Biochemist: The target is the lipoyl-binding domain-containing protein from Afipia felis.

Target sequence: MTDLIVQPDLWITRMLPEGIIEKWLVADGATVASDDPVVDLRIENQLRRLKSPSPGRLTIYARPNSIVEPGTVIGRVDAP

Starting antibody Fv: VH: QVQLQQSDAELVKPGASVKISCKASGYNSLLQYLHWAKQKPEQGLEWIGYILPIPGETKYNEKFKGKATLTADKSSSTAYMQLNSLTSEDSAVYFCKRAYFGHWGQGTTLTVSS VL: DIQMTQSPASLSVSVGETVTITCRASENIDNWLAWYQQKQGKSPQLLVYAADKLADGVPSRFSGSGSGTQYSLKINSLQSEDFGSYYCQHESPTTFTFGGGTRLEIK

Structure prediction before any mutation:
């Protein structure tokens, strides 16, 4: 299994370390391949698209419009 | 502002158990790894384990399996570490730490004395 | 598991001197490296994150550098408040990997 973690390097500045789940691009429980786009985040007023880190089944932890910070685990991908 | 507030210092007898708390505020602590560490006087930091409250995952340093138990109360954003069967070797300062941004609890001093 | 080897273990220096502390990782850690200062009786305080970025409120006499497996903390013109212990840490959400520490003492 592999965590889908909001990495600290998504922020250019330290003044606004919060982001928002804009939209999930796949459903909770979906089967995904490595590098499939899975979620859009709004960070520093920029859209950041995250990709699946591994193939498997995605479990979503953070709902749309949830506030995220560096280190937030927003989902997990379990190997087939 | 991010804060990790730990419970007060403990003085206990050998063989007892103790439960140290770490209350998180100012961030979404339920979705982040929280680490626990031990530090004896003038020594380095020794990892005990972590908890991720959602989905409820724990992992322990093999040295602390059976010694430490990590739990969390999601409704109060408070994590706990229970230490069992205490000996003088357990006397130390114990810290909780957020995975990123260098946020630490203030430390809880445990003294095990006969 | 990644190992962090920190040197020196202790250092005795005078106010005004320049100090360099080093940290070696057992494998490439891609600048996911933090430096902490710890005063006696207190929790560690972040100095540097991402290998070379100064934390808010940290004096500019502190600087971090390095890449790959080799990293350094430099303290220019030591002040009396800089004495204490220093630790490097591999930044990772699932690991807690610290160097053995460096005790910086007044000569």
């Amino acid at each position: 299994m592999t965590d889908l973690i909001v990495q600290p390097d998504l922020w250019i500045t330290r003044m606004l370390p919060e982001g928002i789940i804009e939209k999930w691009l796949v459903a909770d429980g979906a089967t995904v391949a490595s590098d499939d786009p899975v979620v859009d985040l709004r960070i520093e007023n920029q859209l950041r698209r995250l990709k699946s880190p591994s193939p498997g089944r995605l479990t979503i932890y953070a709902r749309p419009n949830s506030i995220v910070e560096p280190g937030t685990v927003i989902g997990r991908v379990d190997a087939p | 502002q991010v804060q990790l507030q730990q419970s007060d210092a403990e003085l206990v007898k050998p063989g007892a158990s103790v439960k140290i708390s770490c209350k998180a505020s100012g961030y979404n602590s339920l979705l982040q790894y929280l680490h626990w560490a031990k530090q004896k006087p003038e020594q380095g930091l020794e990892w005990i384990g972590y908890i991720l409250p959602i989905p409820g995952e724990t992992k322990y340093n093999e040295k602390f399996k059976g010694k430490a138990t990590l739990t969390a109360d999601k409704s109060s954003s408070t994590a706990y570490m229970q230490l069992n069967s205490l000996t003088s070797e357990d006397s130390a300062v114990y810290f909780c730490k957020r995975a990123y941004f260098g946020h630490w609890g203030q430390g809880t001093t445990l003294t095990v004395s006969s | 598991d990644i190992q962090m080897t920190q040197s020196p273990a202790s250092l005795s220096v005078s106010v005004g001197e320049t100090v360099t502390i080093t940290c070696r990782a057992s494998e490439n850690i891609d600048n996911w490296l933090a430096w902490y200062q710890q005063k006696q009786g207190k929790s560690p305080q972040l100095l540097v994150y991402a290998a070379d970025k100064l934390a808010d409120g940290v004096p500019s006499r502190f600087s971090g550098s390095g890449s790959g497996t080799q990293y350094s903390l430099k303290i220019n013109s030591l002040q009396s408040e800089d004495f204490g212990s220093y630790y490097c840490q591999h930044e990772s959400p699932t690991t807690f990997t610290f160097g053995g520490g460096t005790r910086l003492e007044i000569k």

Structural biologist: The structures and binding effects, however plausible, are all computed rather than measured.

Biochemist: I number each chain sequentially, with H: for heavy, L: for light and no prefix for the target. What do H:Q32H, H:Y100P and L:Y49F together do to the strength of the complex?

Structural biologist: They are predicted to strengthen it, and become the baseline. H:H32 hydrogen-bonds to T72, replacing the glutamine's bonds to E69 and the P70 backbone. H:P100 gives up the tyrosine's contacts with Q7 and P8 and rests against P70 and G71. L:F49, in the framework, keeps R14 and adds L16. Trading polar contacts for nonpolar ones may help, but no single swap can take the credit.

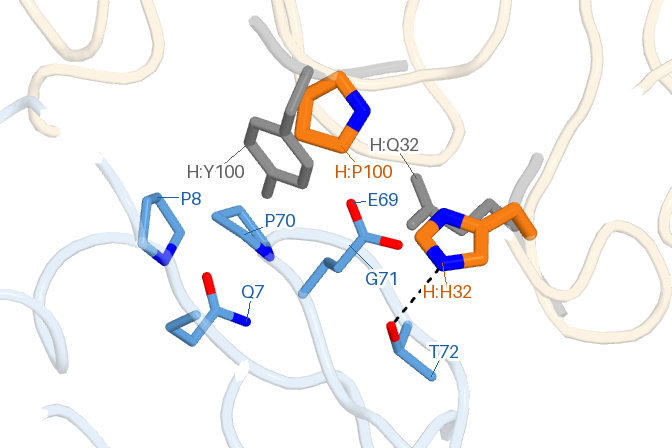
H:Q32H and H:Y100P near Q7, P8 and E69 to T72, with old side chains gray, new ones orange and target residues blue. Each close-up shows one of several predicted models, with close polar atoms joined by dashes; some don't hold up in repeat predictions, and the text doesn't count them.

Biochemist: Do H:Y27A and H:Y33F weaken the interaction?

Structural biologist: No, the modelled interaction tightens, and both are kept. H:Y27 was only grazing E69, so little is sacrificed there. Without its hydroxyl, H:F33 loses hydrogen bonds to D3 and R76 and lies against I5 and V73, natural partners for a nonpolar ring. H:N28 gains a bond to the I67 backbone, while H:E57 loses its salt bridge to R76.

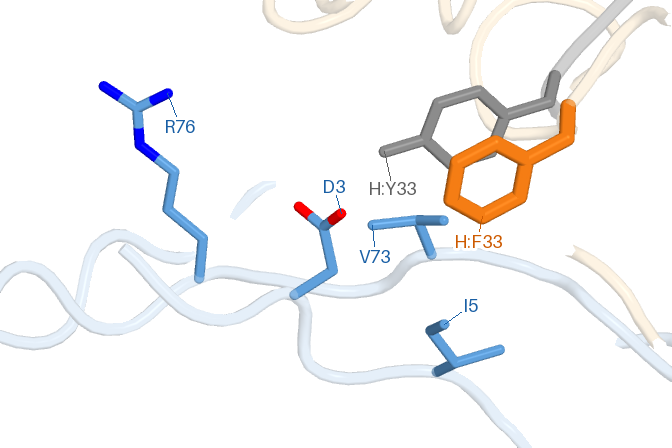
H:Y33F beside D3, I5, V73 and R76.

Biochemist: Where does a variant with H:N28T, H:L31E and L:F49R stand relative to the baseline?

Structural biologist: Far behind in predicted binding, so the baseline stays. H:T28 bonds to E69 instead of the I67 backbone. H:E31 keeps the backbone hydrogen bond with V73 but loses leucine's packing against Y61 and T72. L:R49 retains L16 and loses R14, perhaps because the two arginines repel.

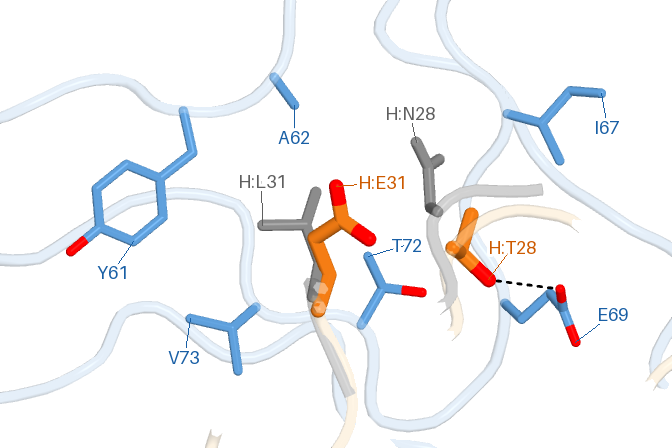
H:L31E and H:N28T near Y61, I67, E69, T72 and V73.

Biochemist: Where does L:P93R land?

Structural biologist: Far below the baseline in the predictions. This CDR-L3 proline touches I5 and G71, whereas arginine keeps only I5. H:F101 also loses L16 and P70, and L:L54 its backbone bond to R14. A long, charged side chain probably fits poorly here and unsettles the surrounding interface.

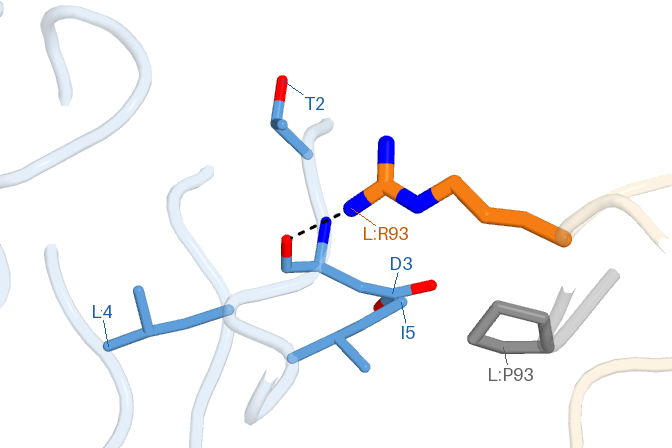
L:P93R near T2, D3, L4 and I5, with the old binder laid onto the new pose.

Biochemist: Do H:P55Y, L:D56I and L:T94V make a better or a worse binder?

Structural biologist: A far worse one, by prediction. In the baseline, H:P55 lies against Y61 and R76, L:D56 forms a salt bridge with R14, and L:T94 brushes I5. The variant cannot be placed reliably on the target, so added bulk and the removed charge are only possible causes.

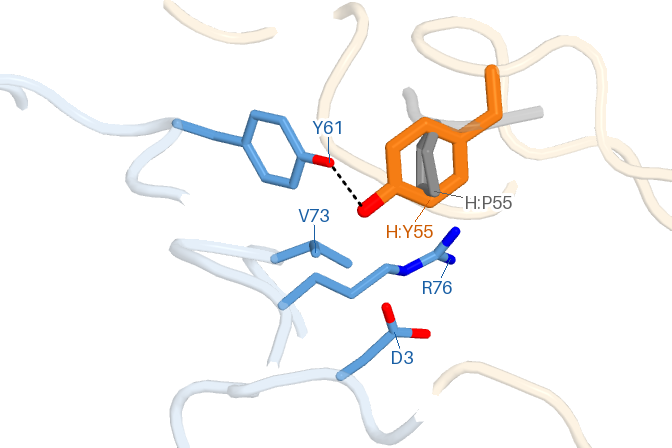
H:P55Y with D3, Y61, V73 and R76.

Biochemist: Does H:R98N improve recognition of the target?

Structural biologist: No, predicted recognition worsens sharply. H:R98, in CDR-H3, forms a salt bridge with E69, which the shorter, neutral asparagine cannot replace. No trustworthy binding arrangement emerges, but as this is a lone swap, I infer that the charge pair is an important anchor.

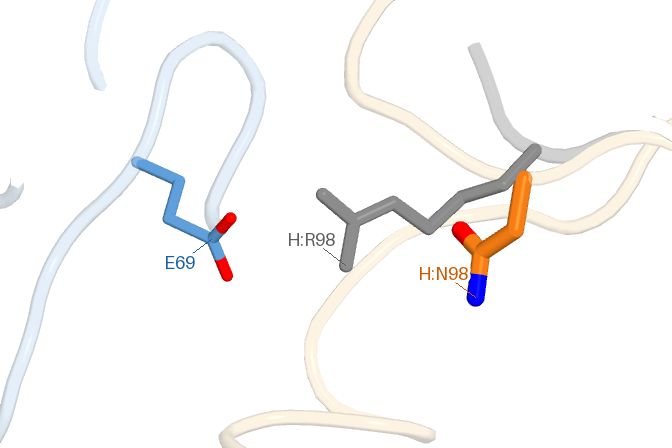
H:R98N near E69, with the variant laid onto the earlier design's pose.

Biochemist: What does H:P55S do to the strength of the complex?

Structural biologist: It strengthens it greatly in the model, and joins the baseline. Proline sat against Y61 and R76, while serine only skims them, so the contacts don't explain the gain. Possibly CDR-H2 settles more comfortably without proline's constraint on the backbone.

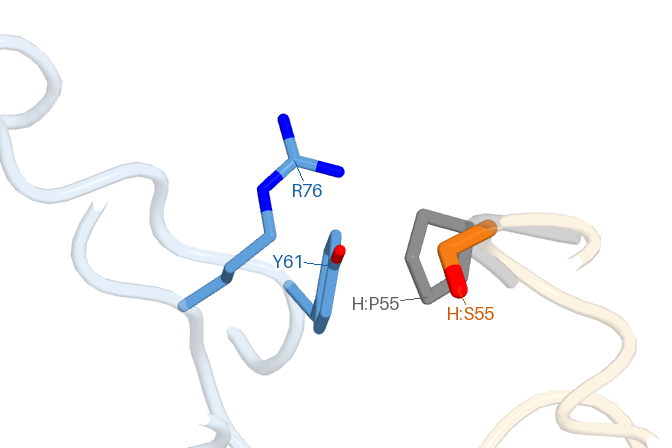
H:P55S beside Y61 and R76.

Biochemist: Do H:F101D, L:L54S and L:D56W weaken the interaction?

Structural biologist: Yes, they are expected to weaken it severely, and are dropped. H:F101 nestles among P8, L16 and P70; aspartate gives that up and puts a negative charge near E69. L:S54 loses the backbone bond to R14, L:W56 finds no lasting contact, and the binder shifts on the target. I suspect the lost ring most, though this round doesn't isolate it.

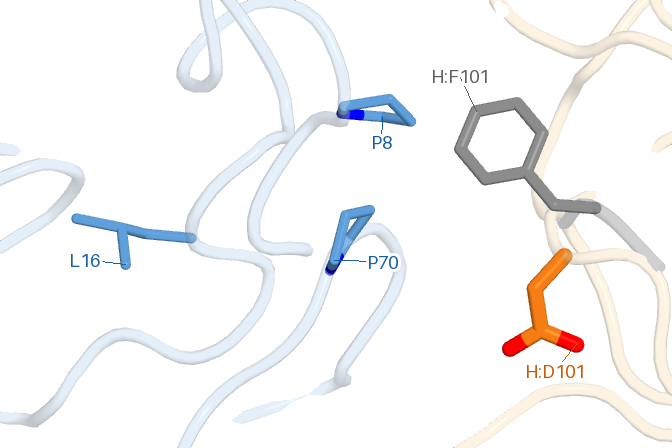
H:F101D with P8, L16 and P70.

Biochemist: Where does the H:N28G and H:H32Q variant stand?

Structural biologist: Far behind the baseline, as computed. Glycine has no side chain to bond to the I67 backbone and may loosen CDR-H1. H:Q32 still bonds to T72 but loses histidine's contact with G71, and H:F101 comes away from L16 and P70. Either swap could be responsible.

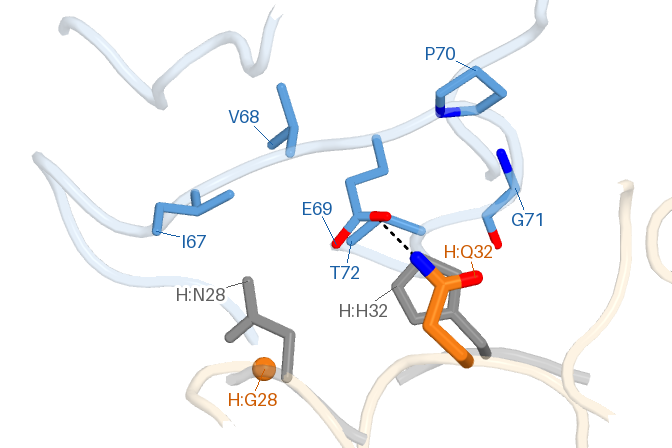
H:H32Q and H:N28G along the target stretch from I67 to T72.

Biochemist: Where does the reversal H:F33Y land by itself?

Structural biologist: Below the baseline in predicted binding. Tyrosine regains its hydrogen bond to D3, and the H:E57 salt bridge to R76 returns, but the ring leaves I5 and H:F101 loses L16. Nonpolar packing seems worth more here than those polar links, perhaps because polar groups must shed water before they pair.

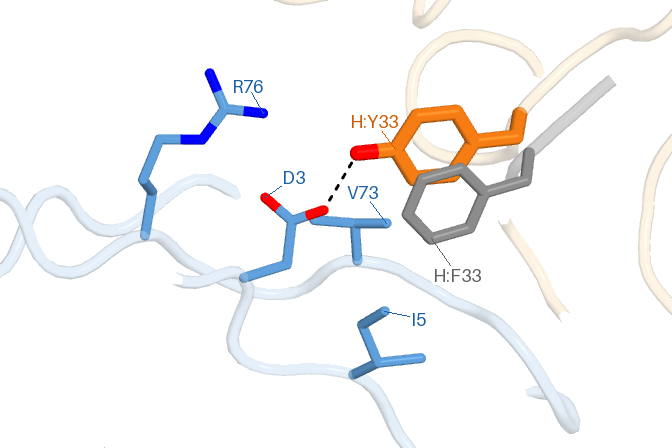
H:F33Y beside D3, I5, V73 and R76.

Biochemist: Is the binder better or worse with H:F33Y, H:S55V and L:F49Y together?

Structural biologist: Worse, the predictions say. H:Y33 bonds to D3 and R76, again at the expense of I5. H:V55 gains packing against Y61, while L:Y49 loses L16 and only grazes T13 and R14. Since H:F33Y is unfavorable alone, the other swaps evidently don't rescue it, though their own effects remain unclear.

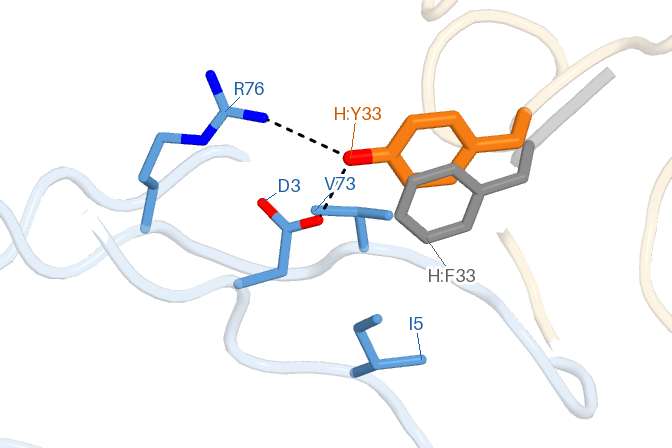
H:F33Y in the triple variant, with D3, I5, V73 and R76.

Biochemist: Do H:H32Y and H:F101I improve recognition?

Structural biologist: No, modelled recognition is much poorer. H:Y32 preserves the contacts with G71 and T72 and adds E69, but H:I101 has no stable hold on P8, L16 or P70. Hydrophobicity may be insufficient without the reach of a flat ring, although the bulkier tyrosine could also contribute.

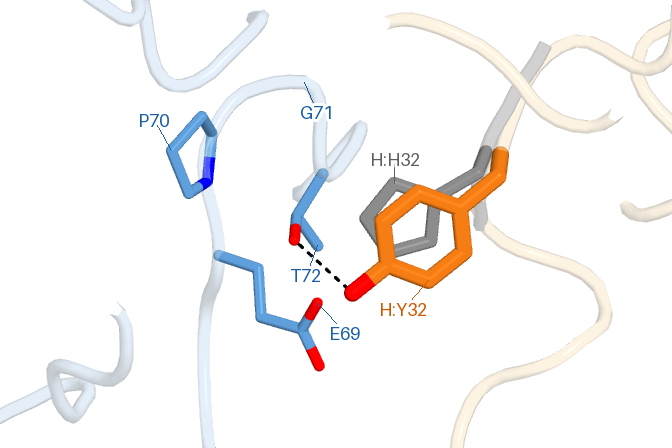
H:H32Y near E69, P70, G71 and T72.

Biochemist: What do H:L31A and L:A55P do to the strength of the complex?

Structural biologist: Nothing notable is predicted, so the baseline is unchanged. H:A31 loses packing against Y61 and T72 but keeps the backbone bond with V73. L:P55 brushes R14, as alanine did. H:N28 gains contacts with E69 and T72, and L:D56 a salt bridge to R14. Either the leucine side chain is dispensable or those gains offset its loss.

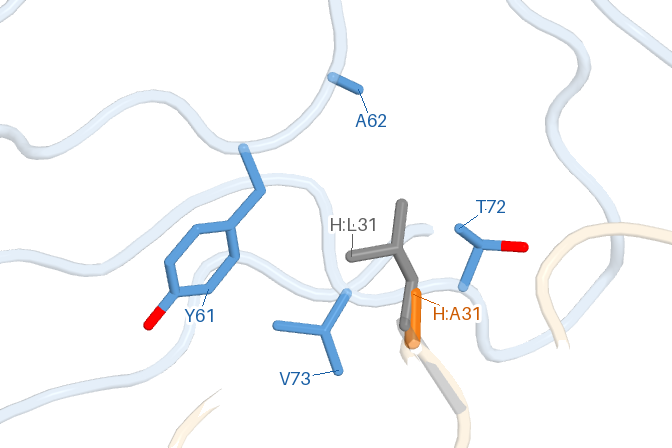
H:L31A beside Y61, A62, T72 and V73.

Biochemist: Do H:N28D, H:L52I and L:L54I weaken the interaction?

Structural biologist: Yes, the computed interaction is far weaker. The original residues bond to the I67 backbone, touch V73 and bond to R14, respectively. With no dependable model of the new complex, I can only speculate: aspartate may repel E69, and isoleucine, branching closer to the backbone, may not fit where leucine does.

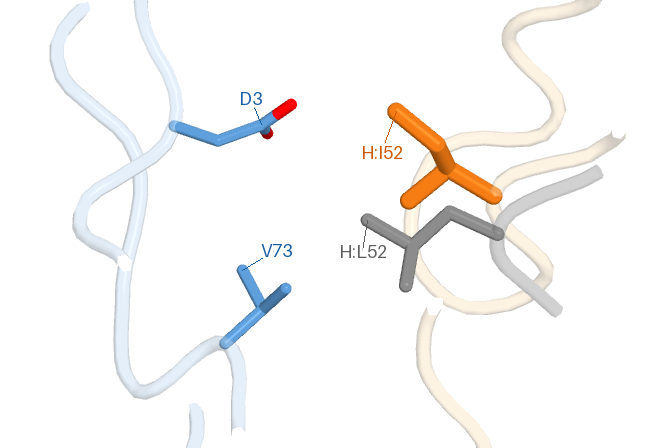
H:L52I near D3 and V73, with the variant laid onto the earlier design's pose.

Biochemist: Where do H:L31I, H:F33E and H:L52N leave the design?

Structural biologist: Far behind the baseline in predicted binding. All three original residues meet V73, H:L31 through its backbone, and H:F33 also covers I5. The variant's placement is too uncertain to give contacts. Polar side chains probably suit this hydrophobic patch poorly, especially a glutamate with D3 nearby.

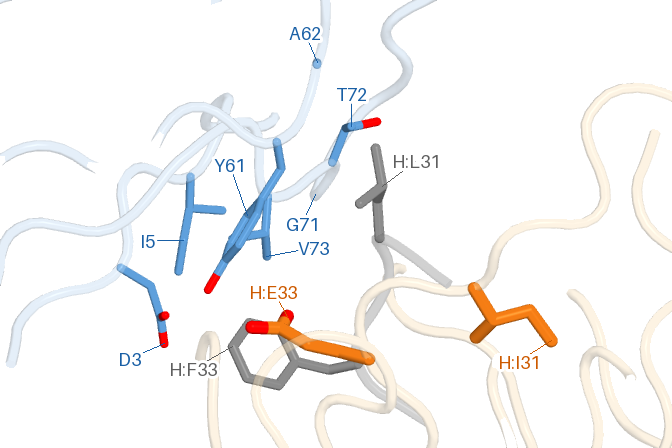
H:L31I and H:F33E near D3, I5, Y61, T72 and V73, with the variant laid onto the earlier design's pose.

Biochemist: Where does L:F49W land?

Structural biologist: Below the baseline, according to the model. Tryptophan keeps phenylalanine's contact with R14 but loses L16, and H:F101 loses L16 and P70 too. The larger ring seems to disturb the cluster that both chains form around L16.

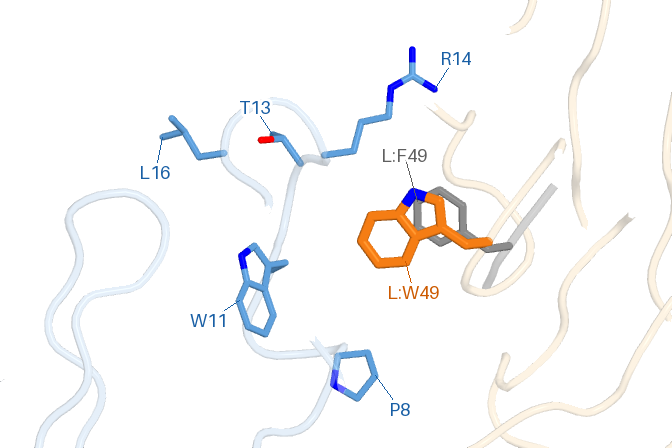
L:F49W with P8, W11, T13, R14 and L16.

Biochemist: Which design is best overall?

Structural biologist: The one carrying H:Y27A, H:Q32H, H:Y33F, H:P55S, H:Y100P and L:Y49F. It is predicted to bind far better than the start, and its interface is modelled with confidence.

Final Fv: VH: QVQLQQSDAELVKPGASVKISCKASGANSLLHFLHWAKQKPEQGLEWIGYILPISGETKYNEKFKGKATLTADKSSSTAYMQLNSLTSEDSAVYFCKRAPFGHWGQGTTLTVSS VL: DIQMTQSPASLSVSVGETVTITCRASENIDNWLAWYQQKQGKSPQLLVFAADKLADGVPSRFSGSGSGTQYSLKINSLQSEDFGSYYCQHESPTTFTFGGGTRLEIK

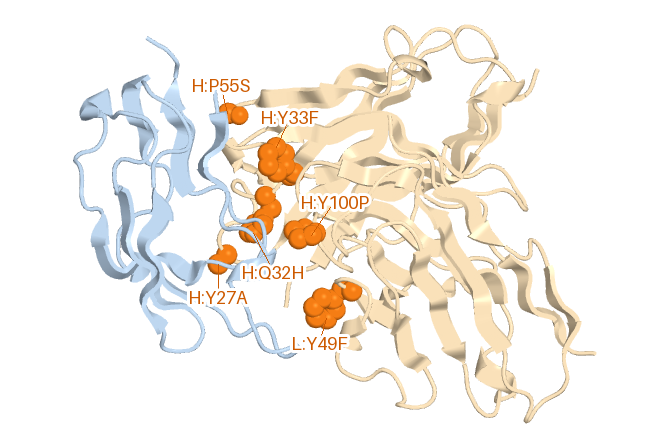
The final complex, with the target pale blue, the binder pale orange and side chains that differ from the start as orange spheres.

Biochemist: So what does this target want from a binder?

Structural biologist: The predictions favor well-fitted nonpolar packing with a few polar anchors. Single swaps give the clearest evidence: arginine at H:98 facing E69, phenylalanine at H:33 over I5 and V73, phenylalanine at L:49 against R14 and L16, compact proline at L:93 by I5, P8 and G71, and serine rather than proline at H:55.

Combined swaps suggest, less firmly, keeping the H:F101 ring among P8, L16 and P70, H:P100 against P70, and H:L52 against V73. The same goes for the hydrogen bonds from H:H32 to T72 and from H:N28 to the I67 backbone. H:31 bonds to V73 through its backbone and may tolerate a smaller side chain.

The predictions disfavor asparagine at H:98, arginine at L:93, tryptophan at L:49 and tyrosine at H:33, even though that tyrosine adds hydrogen bonding. New acidic side chains on the hydrophobic patches, or near D3 and E69, also look best avoided, although they only appear alongside other swaps.